A minibinder against an Acrocarpospora family I36 peptidase inhibitor

A tyrosine on one of the target's strands was the landmark of this site, with side chains from two binder helices gathered around its ring. The target was a family I36 peptidase inhibitor from Acrocarpospora, possibly one domain of the full protein, and the binder was a helical chain of 81 residues. Every structure and binding effect described here was computed, not measured.

Target sequence: MPGKWVRTALAVAAATVLLPAPANAATPCPFPGPLCLYDGPSFTGTVFTASALNPATGVCVDLTAHGWGGGRVKSAINRNTKTAVLYNSTNCTLSGPFQYIFPNQLVSPVGLTANSAYVY

Starting binder: DEMERHFKEVEGFQKMMEGFAKGKSMEETAREVVEMFKDDPELGEKFLAQNKGYAKKIQQPKMKAQFEEAFEVIEKLLAEQ

The two are predicted to dock like this:
């Protein structure tokens, strides 16, 4: 059997339960609240999710400490109500480029080599 | 300082997104954003310029249109200061 949800192509038959084609597979980042970072383009590959324990203040996440630095991040979706920021620095400083990811924005490709993220 | 101004710009975007989510008019949303920068009009002009740059890169048409419409009103209000 293929995996749980992708592996069934139910063809039309006499007693047809047509599963509507999934709306192009699962909606990417189907979680409320996190910043989702993907290591493939167009929200493919492995996902890393980040959110703050204290959403009022947010947190800087060092992506390199999680193995997600160095250009691994290729696409991003922000499911938070607050804007996330990707930084080239490892500590959410302005020593290099940065990129805003707005609430519910879908970004592919990410426009920098991200090494940290400020999330809520 | 640089980081403080950076996060005030982030707050400006957050104020915009709150207005959109609450269904406020674009004019009401823009006035609230401009009010944030009343004591630092150079930062307000920088916020506007950066916002225009980011709007060009938005791939989702509805979000792009919301940002572009908001910037037009913000630009008008800043010019009236």
């Amino acid at each position: 059997m293929p995996g749980k949800w992708v592996r069934t192509a139910l063809a039309v038959a006499a007693a047809t339960v047509l599963l509507p084609a999934p709306a192009n597979a699962a909606t990417p980042c189907p979680f409320p609240g996190p910043l989702c970072l993907y290591d493939g383009p167009s929200f493919t590959g492995t996902v890393f999710t980040a959110s703050a324990l204290n959403p009022a203040t947010g947190v800087c996440v060092d992506l390199t400490a999680h193995g997600w630095g160095g250009g691994r991040v290729k696409s991003a979706i922000n499911r938070n109500t607050k804007t996330a920021v990707l930084y080239n620095s490892t500590n959410c400083t302005l020593s290099g480029p940065f990129q805003y990811i707005f609430p519910n924005q879908l970004v592919s490709p990410v426009g920098l080599t991200a090494n940290s993220a400020y999330v809520y | 300082d640089e980081m403080e101004r950076h996060f005030k710009e982030v707050e400006g975007f957050q104020k915009m997104m709150e207005g959109f989510a609450k269904g406020k008019s674009m004019e009401e949303t823009a006035r609230e954003v401009v009010e944030m920068f009343k004591d630092d009009p150079e930062l307000g002009e920088k916020f506007l310029a950066q916002n225009k740059g980011y709007a060009k890169k938005i791939q989702q048409p509805k979000m792009k249109a919301q940002f572009e419409e908001a910037f037009e009103v913000i630009e008008k209000l800043l010019a009236e200061q």

That tyrosine was Y100. Binder helix 1 ran past it, from the target's L94 to its P103, while helices 3 and 4 and the loop between them met the target from Y100 to S108. Each mutant carried one or more binder swaps and was compared with the baseline, the best design up to that point.

Mutant 1. E2W/F13S changed two residues of helix 1: E2 had rested on the target's L94, and F13 on its Y100 and F102. The baseline was predicted to remain by far the better binder. The mutant could not be placed reliably on the target. Serine cannot cover two aromatic rings as phenylalanine does, a plausible cause, though E2W may have contributed.

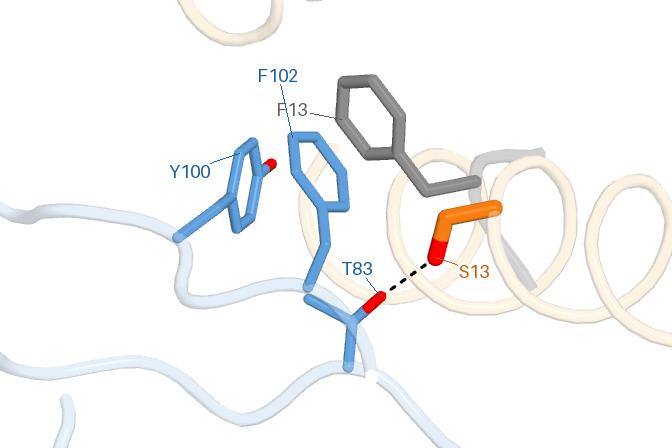
F13S beside the target's T83, Y100 and F102, with the old side chain gray, the new one orange and target residues blue. Only one of the repeated predictions is pictured each time, with dashes for its possible hydrogen bonds; the text counts only contacts that most of the models share.

Mutant 2. M17A shortened a helix 1 residue that lay against the target's P103. It was a keeper, predicted to bind far better, and became the baseline. Alanine still reached P103. Binder Q14 gained a hydrogen bond to the target's T83 and binder M63 a contact with its F102, while E9 lost its bond to the target's Y100. Methionine had probably been too bulky for the helix to seat well.

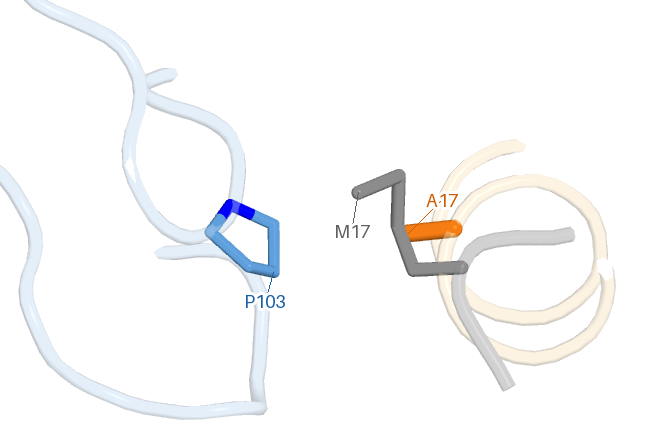
M17A next to the target's P103.

Mutant 3. E2I replaced the glutamate resting on the target's L94. The modeled complex suggested much looser binding, and the swap was dropped. Isoleucine only grazed L94, while binder N51 gained packing and a hydrogen bond with the target's Y100. These contacts did not explain so large a loss.

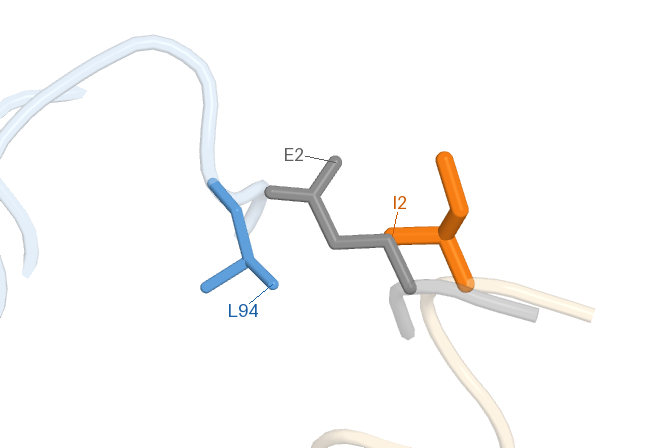
E2I next to the target's L94.

Mutant 4. E9D/M63S shortened E9, now only brushing the target's Y100, and M63, which lay in helix 4 against its F102 and Q105. With the pair installed, the design was predicted to be a far inferior binder. D9 still brushed Y100, but S63 fell out of contact, and binder Q60 lost its packing with the target's Q105 and its bond to the L106 backbone. Methionine may have braced this end of the interface, although the swaps were not separated.

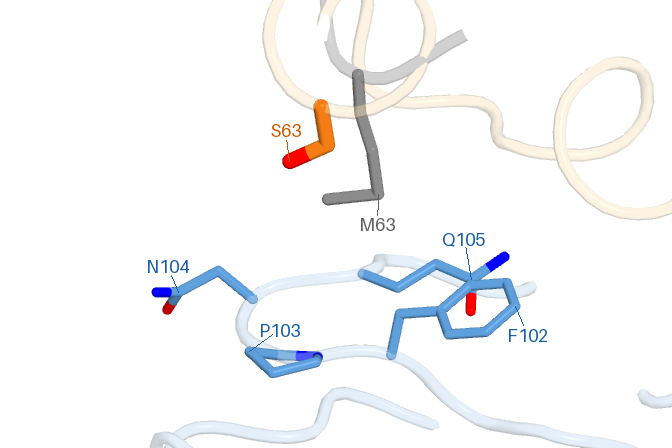
M63S with the target's F102, P103, N104 and Q105.

Mutant 5. V10I/E11K/Q14N/L77I changed two interface residues and two, E11 and L77, that made no lasting contact. V10 had touched the target's Y100, and Q14 had lain against its K82 while hydrogen bonding to T83 and the T81 backbone. The set was judged likely to benefit binding and became the baseline. I10 reached the target's V85 as well as Y100, and binder H6 also packed against Y100. N14 kept the K82 contact and T83 bonds but not the T81 bond, while K11 and I77 stayed clear. Binder M63 lost the target's F102. Isoleucine's extra carbon may have filled hydrophobic space, but the credit belonged to the set.

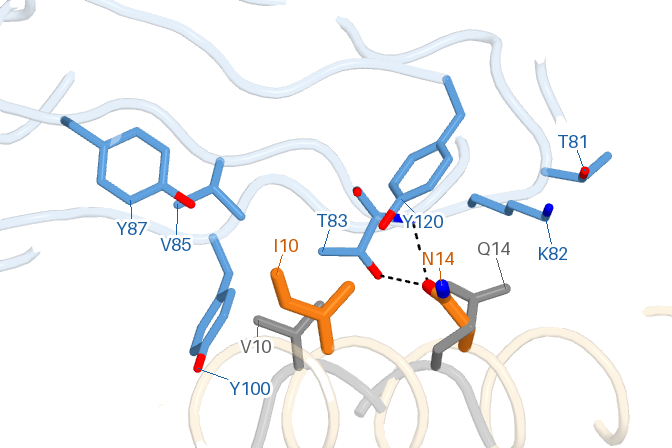
Q14N and V10I among the target's T81, K82, T83, V85, Y87, Y100 and Y120.

Mutant 6. Q59D/M63E put acids in place of loop residue Q59, hydrogen bonded to the target's S108 backbone, and M63, then lying against its N104 and Q105. Following these swaps, predicted binding was much weaker. D59 only skimmed the target's L106, and E63 its P103 and N104. Binder I10 lost the target's Y100, and Q60 its bond to the N104 backbone. Two new charges may have been poorly suited to this uncharged stretch.

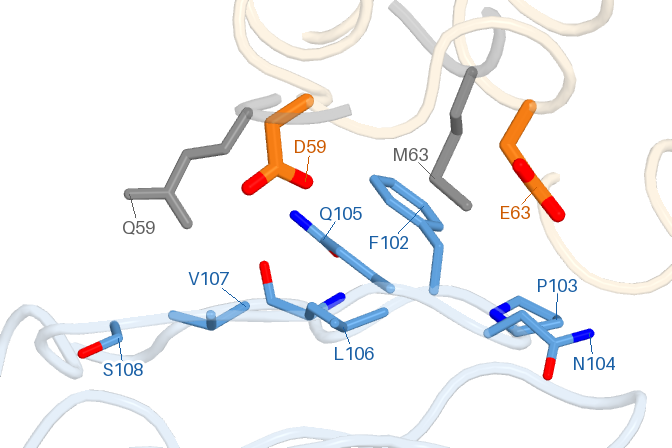
M63E and Q59D along the target's F102 to S108.

Mutant 7. H6N/N14A altered both hydrogen-bonding residues at either end of the helix 1 core. H6 had bonded to the target's Y87 and nestled among Y87, L94, F98 and Y100, while N14 had touched its K82 and bonded to T83. The baseline was expected to bind far better and was retained. No dependable pose emerged. Asparagine lacks histidine's ring and alanine has no side-chain hydrogen bonds, so either swap could have been responsible.

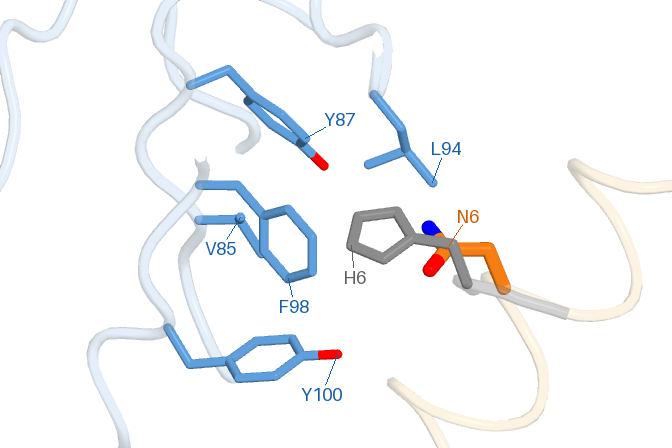
H6N, laid onto the earlier design's pose, with the target's V85, Y87, L94, F98 and Y100.

Mutant 8. E2K/E9I/I10K/F67W changed E2 at the target's L94, E9, again hydrogen bonded to its Y100, I10 at its V85 and Y100, and helix 4 residue F67 at its F102. This one was a drop, predicted to bind far worse. K2 and W67 kept their partners, and I9 touched Y100 without the bond. K10 left Y100, lying against the target's T83, V85 and Y120 and bonding to Y120. Binder Y54 gained a bond to the target's F98 backbone, while Q60 lost its packing with Q105. A charge in the hydrophobic space at position 10 may have cost more than the new bonds returned.

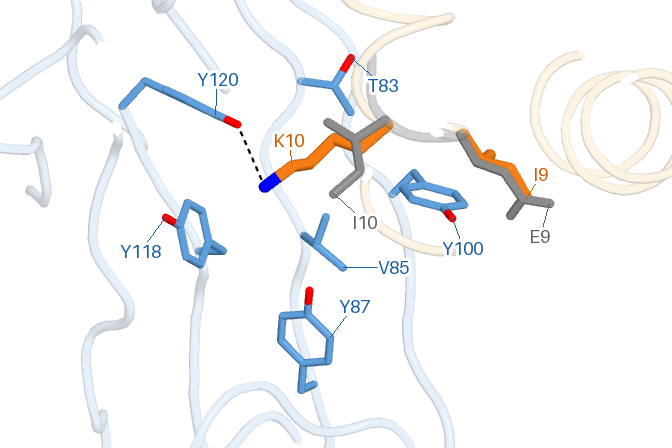
I10K and E9I with the target's T83, V85, Y87, Y100, Y118 and Y120.

Mutant 9. H6F/F7A/A17V/Q60H replaced H6 at the target's Y87, F7 at its Y118, A17 at its P103, and loop residue Q60, which bonded to its N104 and L106 backbone and lay along Q105 and L106. Modeling suggested that the set loosened binding greatly. The binder's position became uncertain. Phenylalanine cannot make histidine's hydrogen bond, and alanine offers Y118 little surface, but no single swap could be blamed.

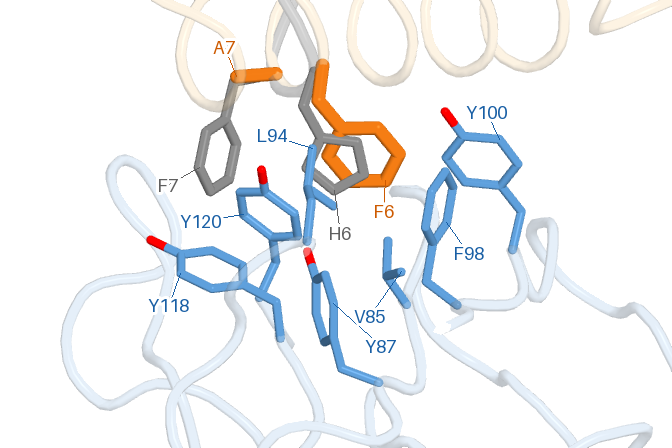
H6F and F7A, laid onto the earlier design's pose, with target residues including Y87, F98, Y100 and Y118.

Mutant 10. N51M/Q60N changed a helix 3 residue that just brushed the target's Y100 and shortened the glutamine bonded to its N104 and L106 backbone. With both installed, the design was computed to be a much poorer binder. Neither new residue held on to the target. Binder I58 lost the target's F102 and Q59 its bond to S108, though I10 gained Y120. Asparagine kept the amide but, one carbon shorter, probably could not reach the backbone.

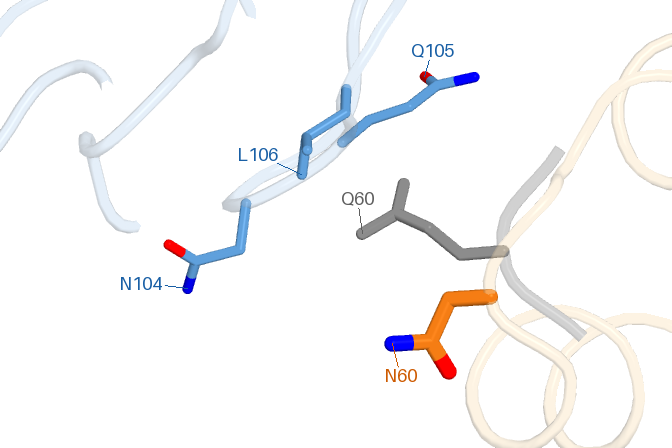
Q60N with the target's N104, Q105 and L106.

Mutant 11. E2F put a ring where glutamate had met the target's L94. It appeared likely to be neutral for binding, and the baseline stayed. Phenylalanine only grazed L94. Isoleucine had done the same at a large predicted cost, so this contact did not account for the difference.

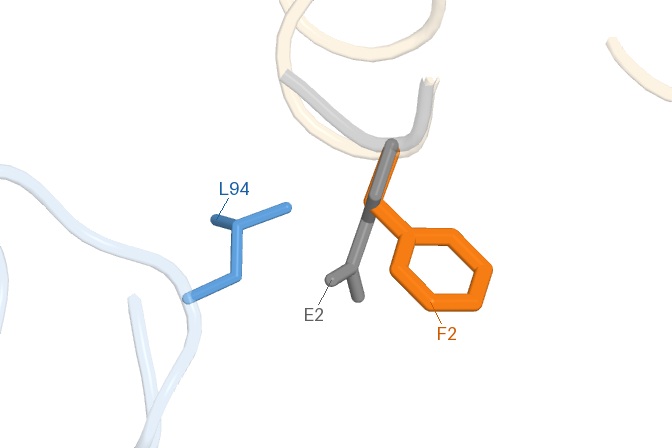
E2F next to the target's L94.

Mutant 12. A17L/Y54A/I58L/F67K changed A17 at the target's P103 and a cluster around its F102: Y54 in helix 3, which also touched Y100, I58 in the loop, and F67. Following these swaps, binding was predicted to be far weaker. L17 still met P103, and A54 and K67 still met F102, but A54 no longer reached Y100 and L58 shifted to the target's Q105. Stripping two rings from around F102 was a likely cause, as was renewed bulk at position 17.

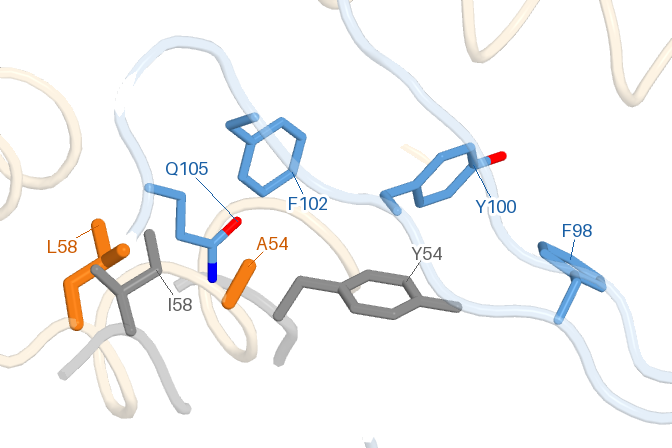
Y54A and I58L with the target's F98, Y100, F102 and Q105.

Mutant 13. Q60M exchanged the amide bonded to the target's N104 and L106 backbone for a nonpolar side chain of similar length. The baseline was predicted to remain the better binder. Methionine kept the packing against Q105 and L106 but made neither bond, which suggested that the amide itself mattered.

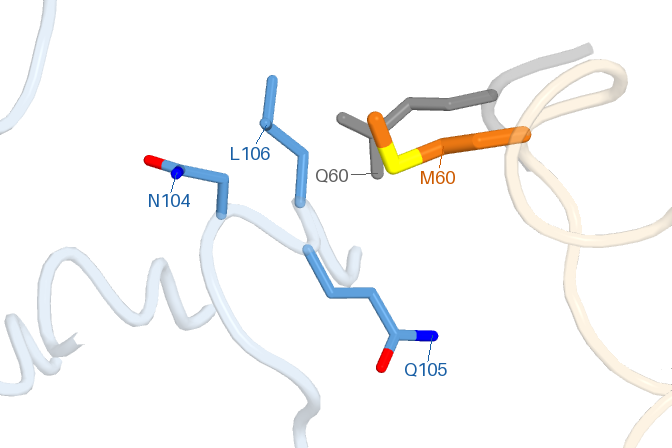
Q60M with the target's N104, Q105 and L106.

Mutant 14. H6N/N14A/A17M/F67L changed the residues bonded to the target's Y87 and T83, along with those resting on its P103 and F102. It was a drop, expected to bind much worse. No trustworthy pose was found. H6N/N14A alone had done the same, so little could be learned about the other swaps.

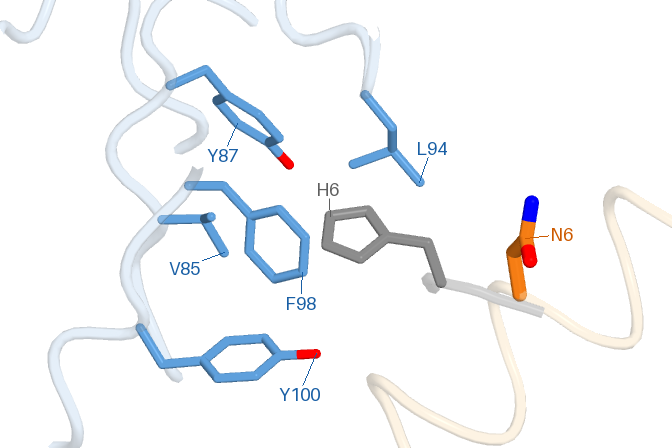
H6N, laid onto the earlier design's pose, among the target's V85, Y87, L94, F98 and Y100.

Mutant 15. R5M/A49S changed residues in helices 1 and 3 that had no persistent contact with the target. The modeled complex suggested tighter binding, and the mutant became the baseline. Neither new side chain engaged the target, so the contacts did not explain the gain. An indirect effect on the binder's fold or charge was possible.

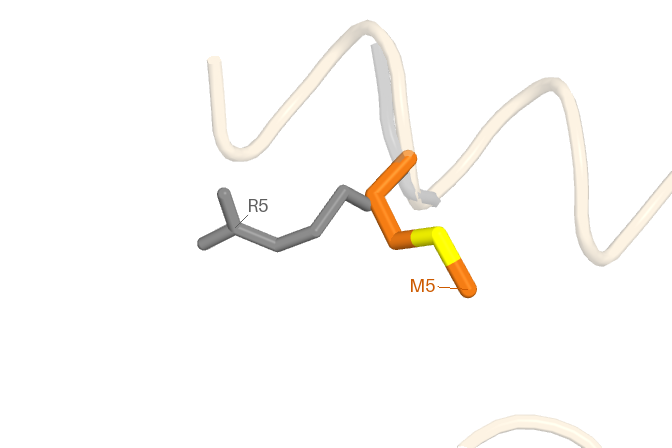
R5M, with no target residue close enough to be drawn.

Mutant 16. Q59E turned the amide bonded to the target's S108 backbone into an acid. With it installed, the design was predicted to be about an equivalent binder, and Q59 was kept. Glutamate only skimmed S108, so the bond seemed dispensable and a charge at this length tolerable.

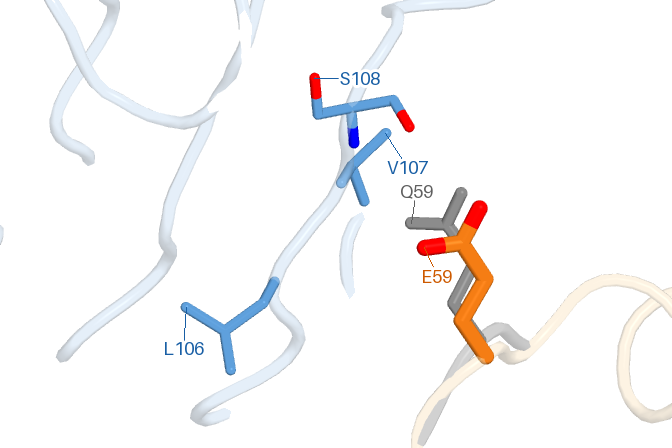
Q59E with the target's L106, V107 and S108.

Mutant 17. I10N/Q60Y replaced I10, by then lying against the target's V85, Y100 and Y120, and Q60, bonded to its N104 and L106 backbone. The pair was judged likely to be highly detrimental to binding. The complex could not be modeled with confidence. A polar group in a hydrophobic space and a bulky ring in place of the amide were both plausible causes.

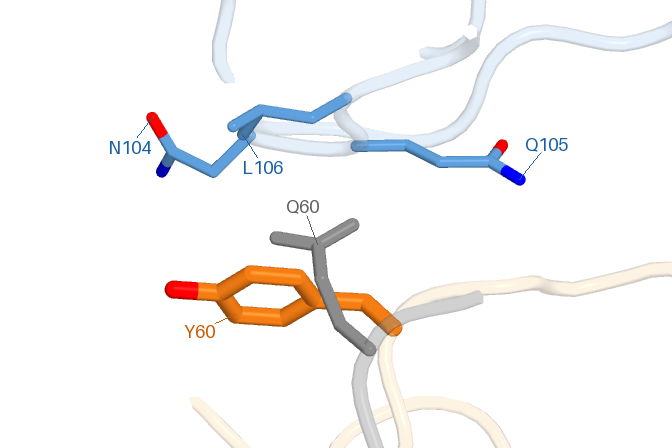
Q60Y, laid onto the earlier design's pose, with the target's N104, Q105 and L106.

Mutant 18. E2D shortened the acid resting on the target's L94. Following the swap, predicted binding was about as strong as before, and the baseline stayed. Aspartate made only slight contact with L94, which suggested, as phenylalanine had, that close packing from this position was unnecessary.

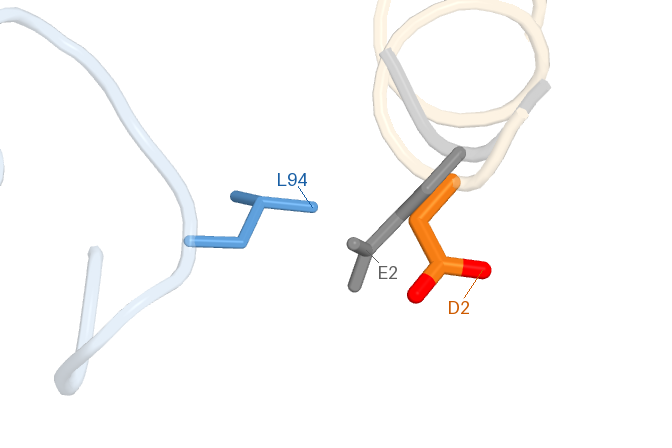
E2D next to the target's L94.

Mutant 19. F67N replaced the ring lying against the target's F102 with a small amide. The baseline was expected to be the better binder and was kept. N67 lost touch with the target, while binder M3 gained its T93 and M63 its N104. Those additions apparently did not make up for the lost aromatic packing.

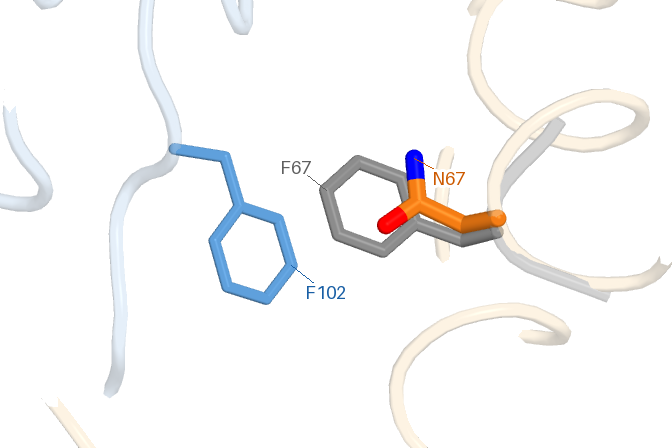
F67N next to the target's F102.

The best design overall was mutant 15, carrying R5M/V10I/E11K/Q14N/M17A/A49S/L77I. It was predicted to bind far better than the start, through a confidently modeled interface.

Final binder: DEMEMHFKEIKGFNKMAEGFAKGKSMEETAREVVEMFKDDPELGEKFLSQNKGYAKKIQQPKMKAQFEEAFEVIEKILAEQ

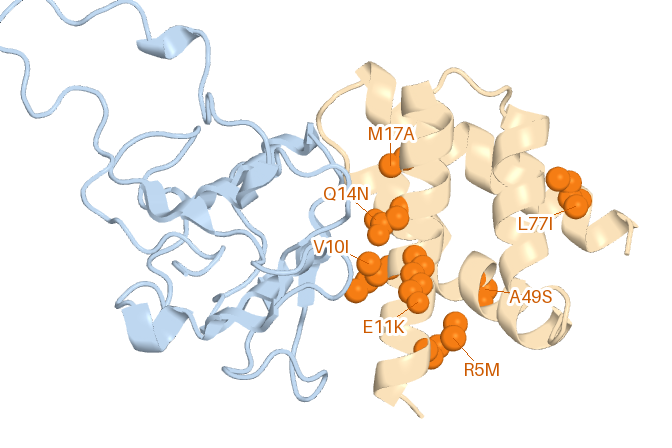
The final complex, with the target pale blue, the binder pale orange and side chains that differ from the start as orange spheres.

The predictions favored a binder that covered the target's Y100 and F102 with hydrophobic side chains and made hydrogen bonds on either side. Single swaps gave the clearest guidance: a small residue at binder position 17 opposite the target's P103, glutamine at 60 to bond with its N104 and L106 backbone, and phenylalanine at 67 against its F102. Combined swaps supported, less directly, binder H6 at the target's Y87, I10 among V85, Y100 and Y120, N14 at T83, M63 at Q105, and the rings of F13 and Y54 over Y100 and F102.

Binder position 59 accepted glutamate, and position 2 accepted phenylalanine or aspartate, though not isoleucine. The changes to avoid, on these predictions, were bulk at 17, polar or charged residues at 10, 63 and 67, loss of the rings at 6, 13 and 54, and shortening or removal of the amide at 60.